# Fitting a minibinder to a surface of mixed charge and grease

How does a small protein grip a surface where charged and oily side chains lie side by side? Covering hydrocarbon is usually favorable, but covering a charge costs it its water and calls for a polar partner. This site on a ribonuclease HI family protein from a Nitrosopumilales archaeon poses that problem across helices, a strand and a C-terminal tail. All structures and binding outcomes here are computed predictions, with nothing measured at the bench.

The target: MLLYEIYIDGSSRGNPGLSGIGVIGTHENKRLFSYREFIGIKTNNQAEYFALKRALQLSSYQTRNIRIKSDSILLVNQRSKKYKIRNMELKNISMEIANLEKLFDLVEYKHIMRTENSHADNEANSAIDDYVKYQKRKVANGSSEDSELF

The starting 92-residue minibinder: MLDVKKLIKIGKKKLKKAKSKKEKKVLKFLIRAFEILDKLEKNELISEEEFKFYRKHRSKFPEILQAELDRAMKEYLDKVAEIRVKLHDLTQ

In silico complex, binder last:
Amino acid sequence: MLLYEIYIDGSSRGNPGLSGIGVIGTHENKRLFSYREFIGIKTNNQAEYFALKRALQLSSYQTRNIRIKSDSILLVNQRSKKYKIRNMELKNISMEIANLEKLFDLVEYKHIMRTENSHADNEANSAIDDYVKYQKRKVANGSSEDSELF
Amino acid sequence: MLDVKKLIKIGKKKLKKAKSKKEKKVLKFLIRAFEILDKLEKNELISEEEFKFYRKHRSKFPEILQAELDRAMKEYLDKVAEIRVKLHDLTQ
Repeated sequence: MLLYEIYIDGSSRGNPGLSGIGVIGTHENKRLFSYREFIGIKTNNQAEYFALKRALQLSSYQTRNIRIKSDSILLVNQRSKKYKIRNMELKNISMEIANLEKLFDLVEYKHIMRTENSHADNEANSAIDDYVKYQKRKVANGSSEDSELF
Repeated sequence: MLDVKKLIKIGKKKLKKAKSKKEKKVLKFLIRAFEILDKLEKNELISEEEFKFYRKHRSKFPEILQAELDRAMKEYLDKVAEIRVKLHDLTQ
């Protein structure tokens, strides 16, 4: 059985800092979708877990059988080995993830090297860049642009 | 926050008067994006086709529309997932 393979990355500029996530869905080495999202001020580990949450949500529309690929050895070990999570915010999101995993027949976790995760990393960093550009433009303009959309 | 109902009305009025294929195509594209945003703001379910349209075209929307759709979609994804998990638990 060939699994959908979902690459995830969380990026934080600081720990904590401005954070983004990237999710790349593939099947049989063919890219099916990409997703990026700015997630506010987070730690590195929080960003990785948000990326996982979103990946499960997005993948549940496509399949019940997936492999999550992450360059975060901590995340992979915690999901694969059921490591104890001491941080309260990580505990809360981990509970959300456990609930989301119920929507699948199979969720596998695989550690990959950072060099193998460049597309997800690019999406995560682009999400932060998009937010920064938008905030700069929003401050410069300051007002509603409803009529200018046409 | 965008006044989506107003923008849909304006877009549809302009579409009736549009003379070129290019103008009609752009108007239909924007109207569809506004209709999706309207559903998300009302907490209504969107179709698989509407979800695929958002994912495919997200980067092509004007920045303010893109930002509003992204915000609404984040909330939608969380709500739908919560409901699906609750339904799964009830059918155990």

Each mutant is built from, and compared with, the current lead: the best design so far.

## Along the target's helices and strand

Q: What do p.Glu63Ile and p.Lys74Ile do in binder helix 4?

A: Together they are predicted to impair binding. In the starting design, binder Glu63 forms a salt bridge with target Arg137, while binder Lys74 lies against target Glu37 and hydrogen-bonds to the backbone of target Phe38. Isoleucine's branched shape may fit poorly at either site, but the mutant cannot be placed reliably, so the cause stays open.

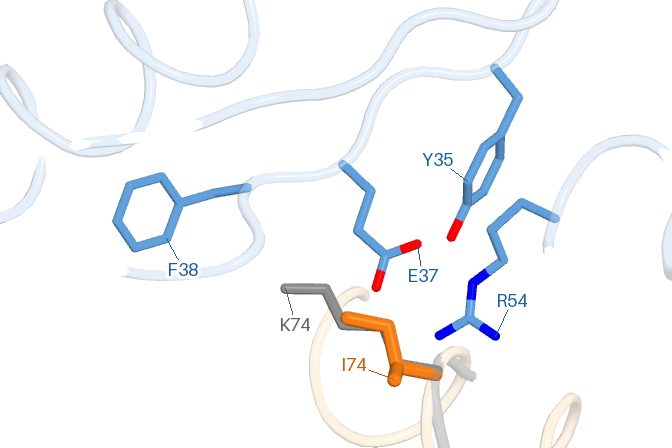
Here p.Lys74Ile appears with the old side chain gray, the new one orange, and target Tyr35, Glu37, Phe38 and Arg54 blue. Only one of the repeated predictions is pictured each time, with dashes for its possible hydrogen bonds; the text follows the consensus of the predictions, so the two can differ.

Q: How about p.Leu27Ala in helix 2 with p.Ala81Gln in helix 4?

A: This mutant scores far below the start, with no dependable binding geometry. Binder Leu27 originally touches target Phe150, and binder Ala81 sits against target Gln57. Shrinking the first may leave a gap, and enlarging the second may cause crowding.

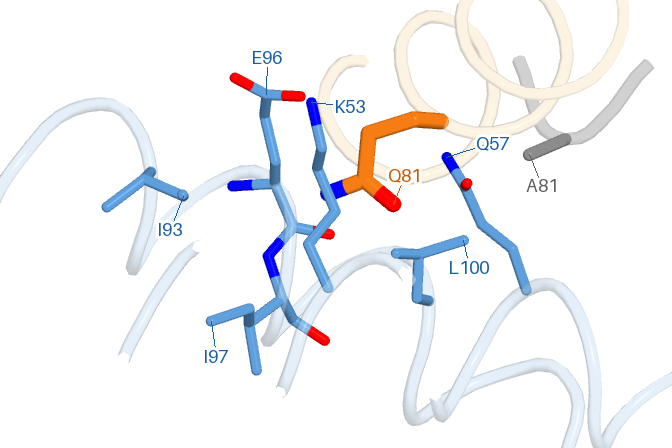
The p.Ala81Gln mutant is laid onto the earlier pose, beside target Lys53, Gln57, Glu96 and Leu100.

Q: And p.Leu27Glu with p.Arg55Lys in helix 3?

A: Predicted binding is far weaker, and the start remains the lead. Glutamate puts a charge where leucine meets target Phe150, plausibly a harsher change than swapping one positive residue for another beside target Phe33. With the mutant's placement uncertain, neither mutation can be singled out.

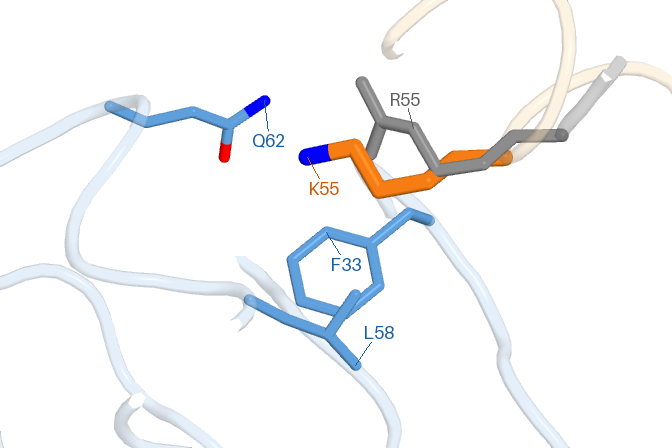
Target Phe33, Leu58 and Gln62 are drawn with p.Arg55Lys.

## Around the target's tail

Q: What does p.Ile64Arg do, early in helix 4?

A: It is predicted to improve binding, and this mutant becomes the current lead. Isoleucine only grazes target Leu149. Arginine rests against that leucine, hydrogen-bonds to the side chain and backbone of target Ser144, and forms a salt bridge with target Asp146. Its long stem and positive tip seem well matched to a tail that is both oily and acidic.

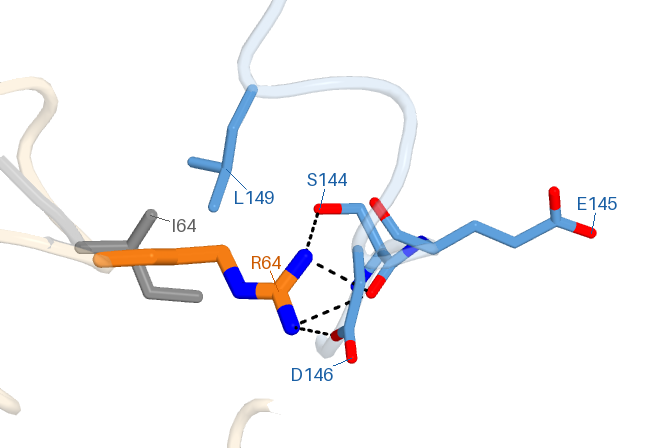
The p.Ile64Arg site is shown with target Ser144, Glu145, Asp146 and Leu149.

Q: What follows from p.Ile10Leu in helix 1 and p.Pro62Leu in the loop before helix 4?

A: The pair comes out far behind in the prediction and yields no trustworthy complex. In the lead, binder Ile10 contacts target Phe150, and binder Pro62 brushes target Leu149. Removing proline's rigid ring could loosen the loop, or leucine's different branching could disturb the fit at position 10.

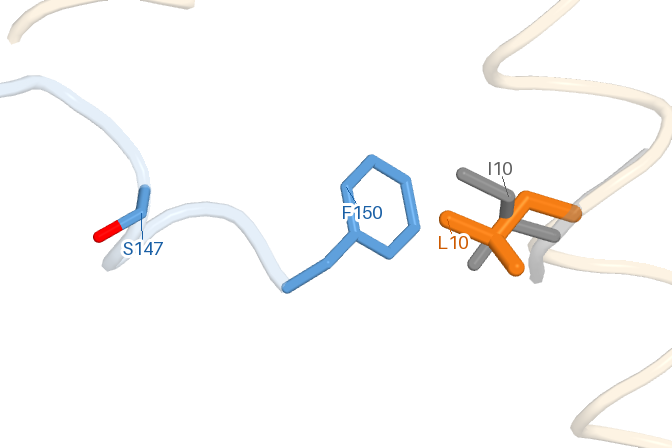
Target Ser147 and Phe150 accompany p.Ile10Leu.

## The central face and its flanks

Q: How does p.Lys74Trp fare in the middle of helix 4?

A: It scores below the current lead. Tryptophan trades lysine's contacts with target Glu37 and Phe38 for packing against target Tyr35, Arg54, Gln57 and Leu58. Meanwhile, binder Leu77 loses target Tyr35, and binder Glu63 loses its packing against target Arg137. The large ring appears to gain surface at the expense of existing contacts.

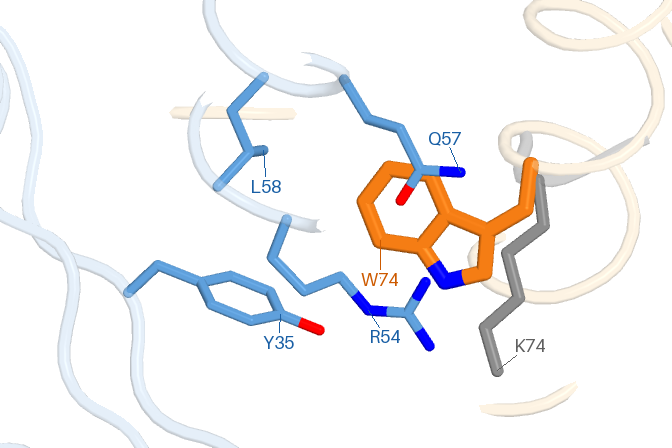
With the old binder laid onto the new pose, p.Lys74Trp appears beside target Tyr35, Arg54, Gln57 and Leu58.

Q: What about p.Arg58Ile in helix 3 with p.Glu63Asp in helix 4?

A: The combination is predicted to be neutral and is not kept. Binder Arg58 pairs with target Asp130 but also lies near the positive target Arg36. Isoleucine makes no lasting contact, so the lost attraction and lost repulsion may cancel. Binder Asp63 preserves both the salt bridge to target Arg137 and the contact with target Tyr134.

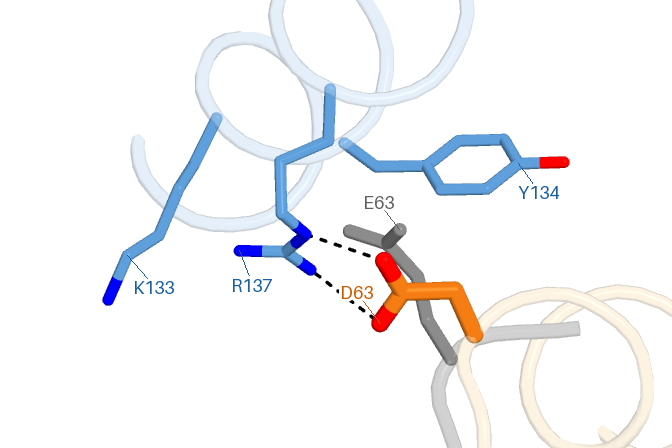
The p.Glu63Asp site is drawn with target Lys133, Tyr134 and Arg137.

Q: What happens with p.Leu7Arg in helix 1 and p.Arg55Leu in helix 3?

A: Predicted binding is about the same, so the lead stands. Binder Arg7 gives up leucine's contact with target Asp146 but hydrogen-bonds to the backbone of target Phe150. Binder Leu55 keeps target Phe33 and adds target Leu58. Elsewhere, helix 3 gains contacts while binder Leu2, Asp3 and Lys14 lose theirs with the tail, which suggests an even trade.

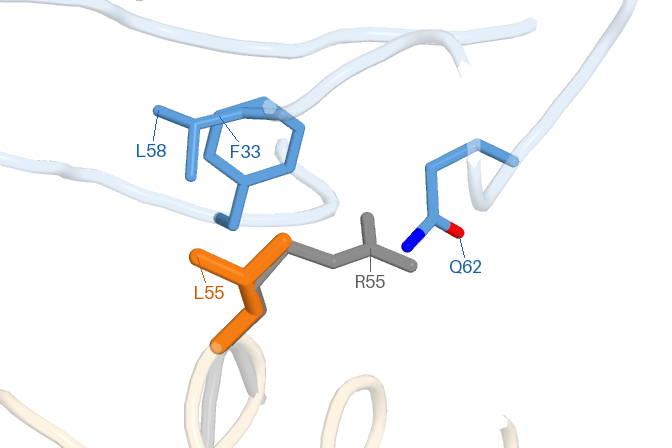
Target Phe33, Leu58 and Gln62 appear with p.Arg55Leu, the old binder laid onto the new pose.

## The terminal phenylalanine and the target's nearby helix

Q: How do p.Leu30Lys in helix 2 and p.Glu63Leu in helix 4 compare with the lead?

A: They come out ahead in the prediction, and both are carried forward. Binder Lys30 still lies against target Phe150 and adds hydrogen bonds to the backbone of target Leu149 and Phe150. Binder Leu63 touches target Arg137 without the former salt bridge. Binder Asp3 and Arg64 also lose their bonds to target Asp146. The new backbone bonds may outweigh these losses, though either mutation could supply the gain.

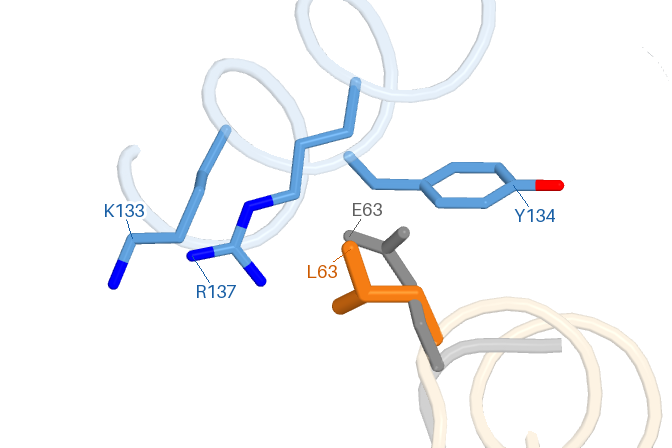
This view shows p.Glu63Leu with target Lys133, Tyr134 and Arg137.

Q: What of p.Leu27Trp in helix 2 and p.Tyr76Ile in helix 4?

A: They are predicted to be deleterious and are dropped. Tryptophan still meets target Phe150, while isoleucine loses tyrosine's faint touch on target Tyr61. Binder Pro62 and Arg64 gain tail contacts, but binder Leu7 and Lys14 lose some, and binder Lys30 loses its bond to target Leu149. A bulkier residue 27 may rearrange the tail unfavorably.

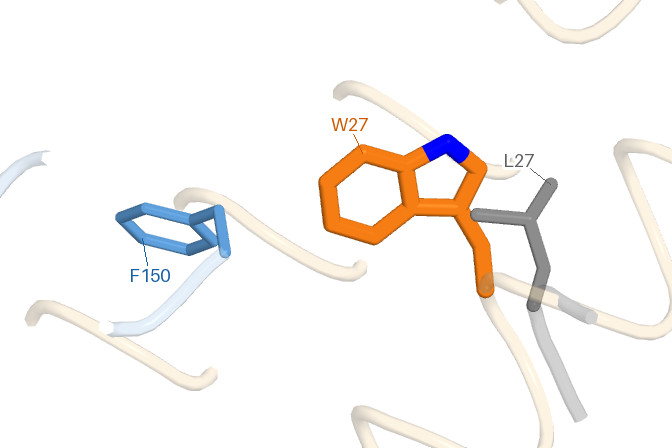
Target Phe150 is shown beside p.Leu27Trp.

## Helix 4 and its neighbors

Q: What does p.Val85Ala do, near the end of helix 4?

A: It scores far below the current lead. Valine nestles against target Asn99, Leu100 and Leu103, and with alanine no reliable complex emerges. Because this mutation comes alone, the loss belongs to position 85, where valine's methyl groups probably fill an important hydrophobic space.

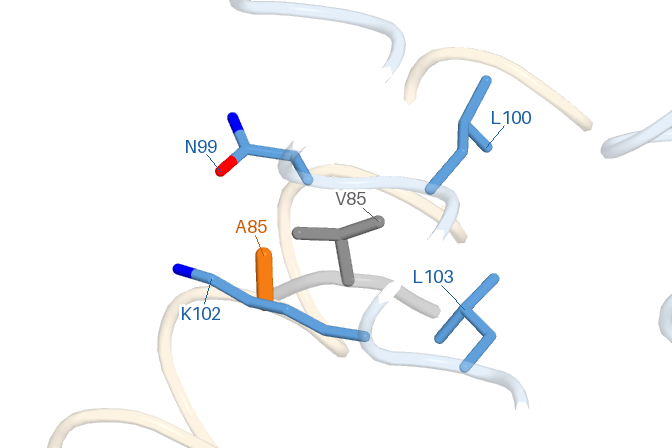
Target Asn99, Leu100, Lys102 and Leu103 are drawn with p.Val85Ala.

Q: And p.Lys74Ala with p.Asp89Tyr, in the same helix?

A: Predicted binding is stronger, making this the current lead. Binder Ala74 gives up lysine's contacts, and its backbone hydrogen-bonds to target Arg54. Binder Tyr89 replaces a salt bridge to target Lys102 with packing against it, and hydrogen-bonds to target Asn99. Binder His88 gains target Leu103, while binder Arg64 regains target Asp146 but loses a bond to target Ser144. Tyrosine may extend the patch around binder Val85, although its share is not isolated.

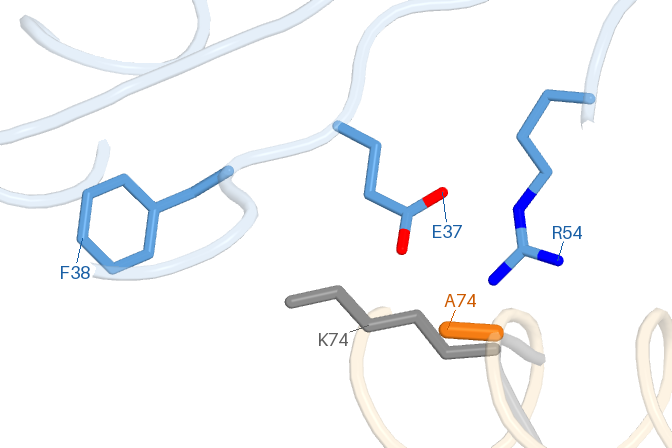
The p.Lys74Ala site appears with target Glu37, Phe38 and Arg54.

Q: What comes of the adjacent mutations p.Leu77Trp and p.Asp78Trp?

A: They are predicted to impair binding severely, leaving the binder's position unresolved. In the lead, binder Leu77 fits against target Tyr35, Arg54 and Leu58. Binder Asp78 forms salt bridges with target Lys53 and Arg54 and hydrogen-bonds to target Gln57. The tryptophans remove that charge pairing and probably overfill the space.

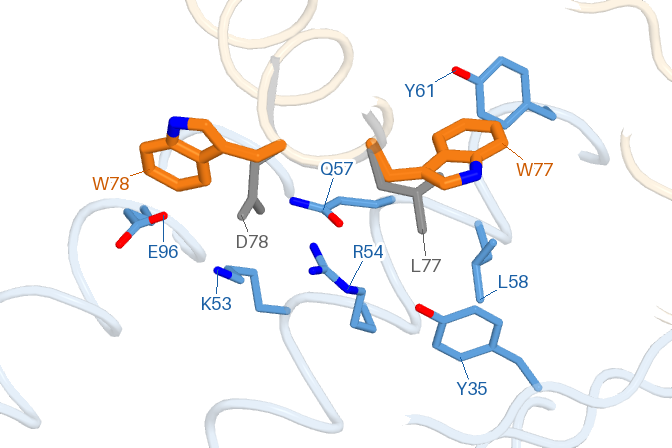
The mutant carrying p.Leu77Trp and p.Asp78Trp is laid onto the earlier pose, with target Tyr35, Lys53, Arg54, Gln57 and Leu58.

Q: How does p.Leu45Phe, in a binder loop, fare with p.Arg55Leu in helix 3?

A: This mutant scores above the current lead and replaces it. Neither residue at position 45 holds a steady contact with the target. Binder Leu55 lies against target Tyr35, whereas arginine touches target Phe33, and binder Ala74 loses its backbone bond. Leucine may suit this aromatic patch, but it also features in an earlier neutral pair, so the contacts do not fully explain the gain.

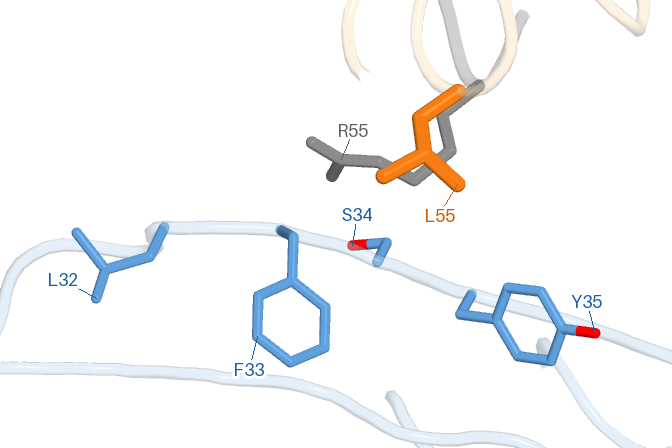
Target Leu32, Phe33, Ser34 and Tyr35 are shown with p.Arg55Leu.

Q: What do p.Leu77Tyr and p.Val85Trp do in helix 4?

A: They come out far behind in the prediction, with no credible arrangement of the complex. Binder Leu77 normally meets target Tyr35, Arg54 and Leu58, and binder Val85 meets target Asn99 and Leu100. An aromatic ring is probably too large for one or both sites.

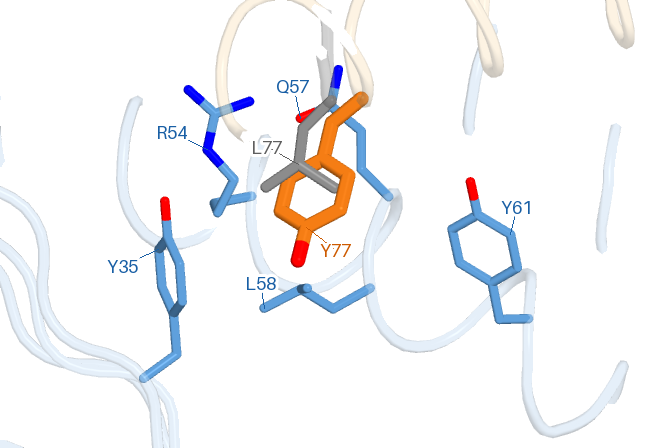
The p.Leu77Tyr site is drawn with target Tyr35, Arg54, Gln57, Leu58 and Tyr61.

## The whole interface

The best design carries p.Leu30Lys, p.Leu45Phe, p.Arg55Leu, p.Glu63Leu, p.Ile64Arg, p.Lys74Ala and p.Asp89Tyr. Its interface is modelled with confidence, and its predicted binding is far stronger than the start's.

Its sequence: MLDVKKLIKIGKKKLKKAKSKKEKKVLKFKIRAFEILDKLEKNEFISEEEFKFYLKHRSKFPLRLQAELDRAMAEYLDKVAEIRVKLHYLTQ

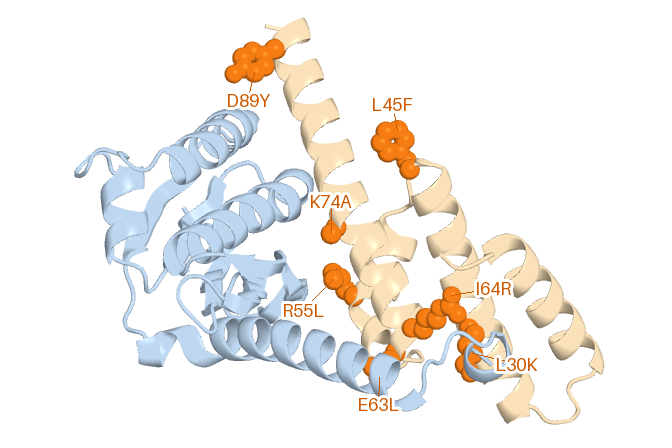
The final complex shows the target in pale blue, the binder in pale orange, and side chains that differ from the start as orange spheres.

The predictions favor a closely fitted helix 4, with compact hydrophobic side chains at binder Leu77, Ala81 and Val85, and an acidic Asp78 facing target Lys53 and Arg54. Of these, only Val85 is tested alone.

At the target's tail, they favor binder Ile10 and Leu27 against target Phe150, with long, positive hydrogen-bond donors at binder positions 30 and 64 reaching the tail's backbone. Binder Arg64 is beneficial by itself in the prediction, whereas Lys30, Phe45, Leu55, Leu63, Ala74 and Tyr89 are supported only as members of pairs.

In the binder, the predictions argue against trimming Val85 or placing tryptophan at position 74. Paired mutations also caution against replacing Leu27 or Pro62, enlarging Ala81, or crowding positions 77, 78 and 85 with aromatic rings.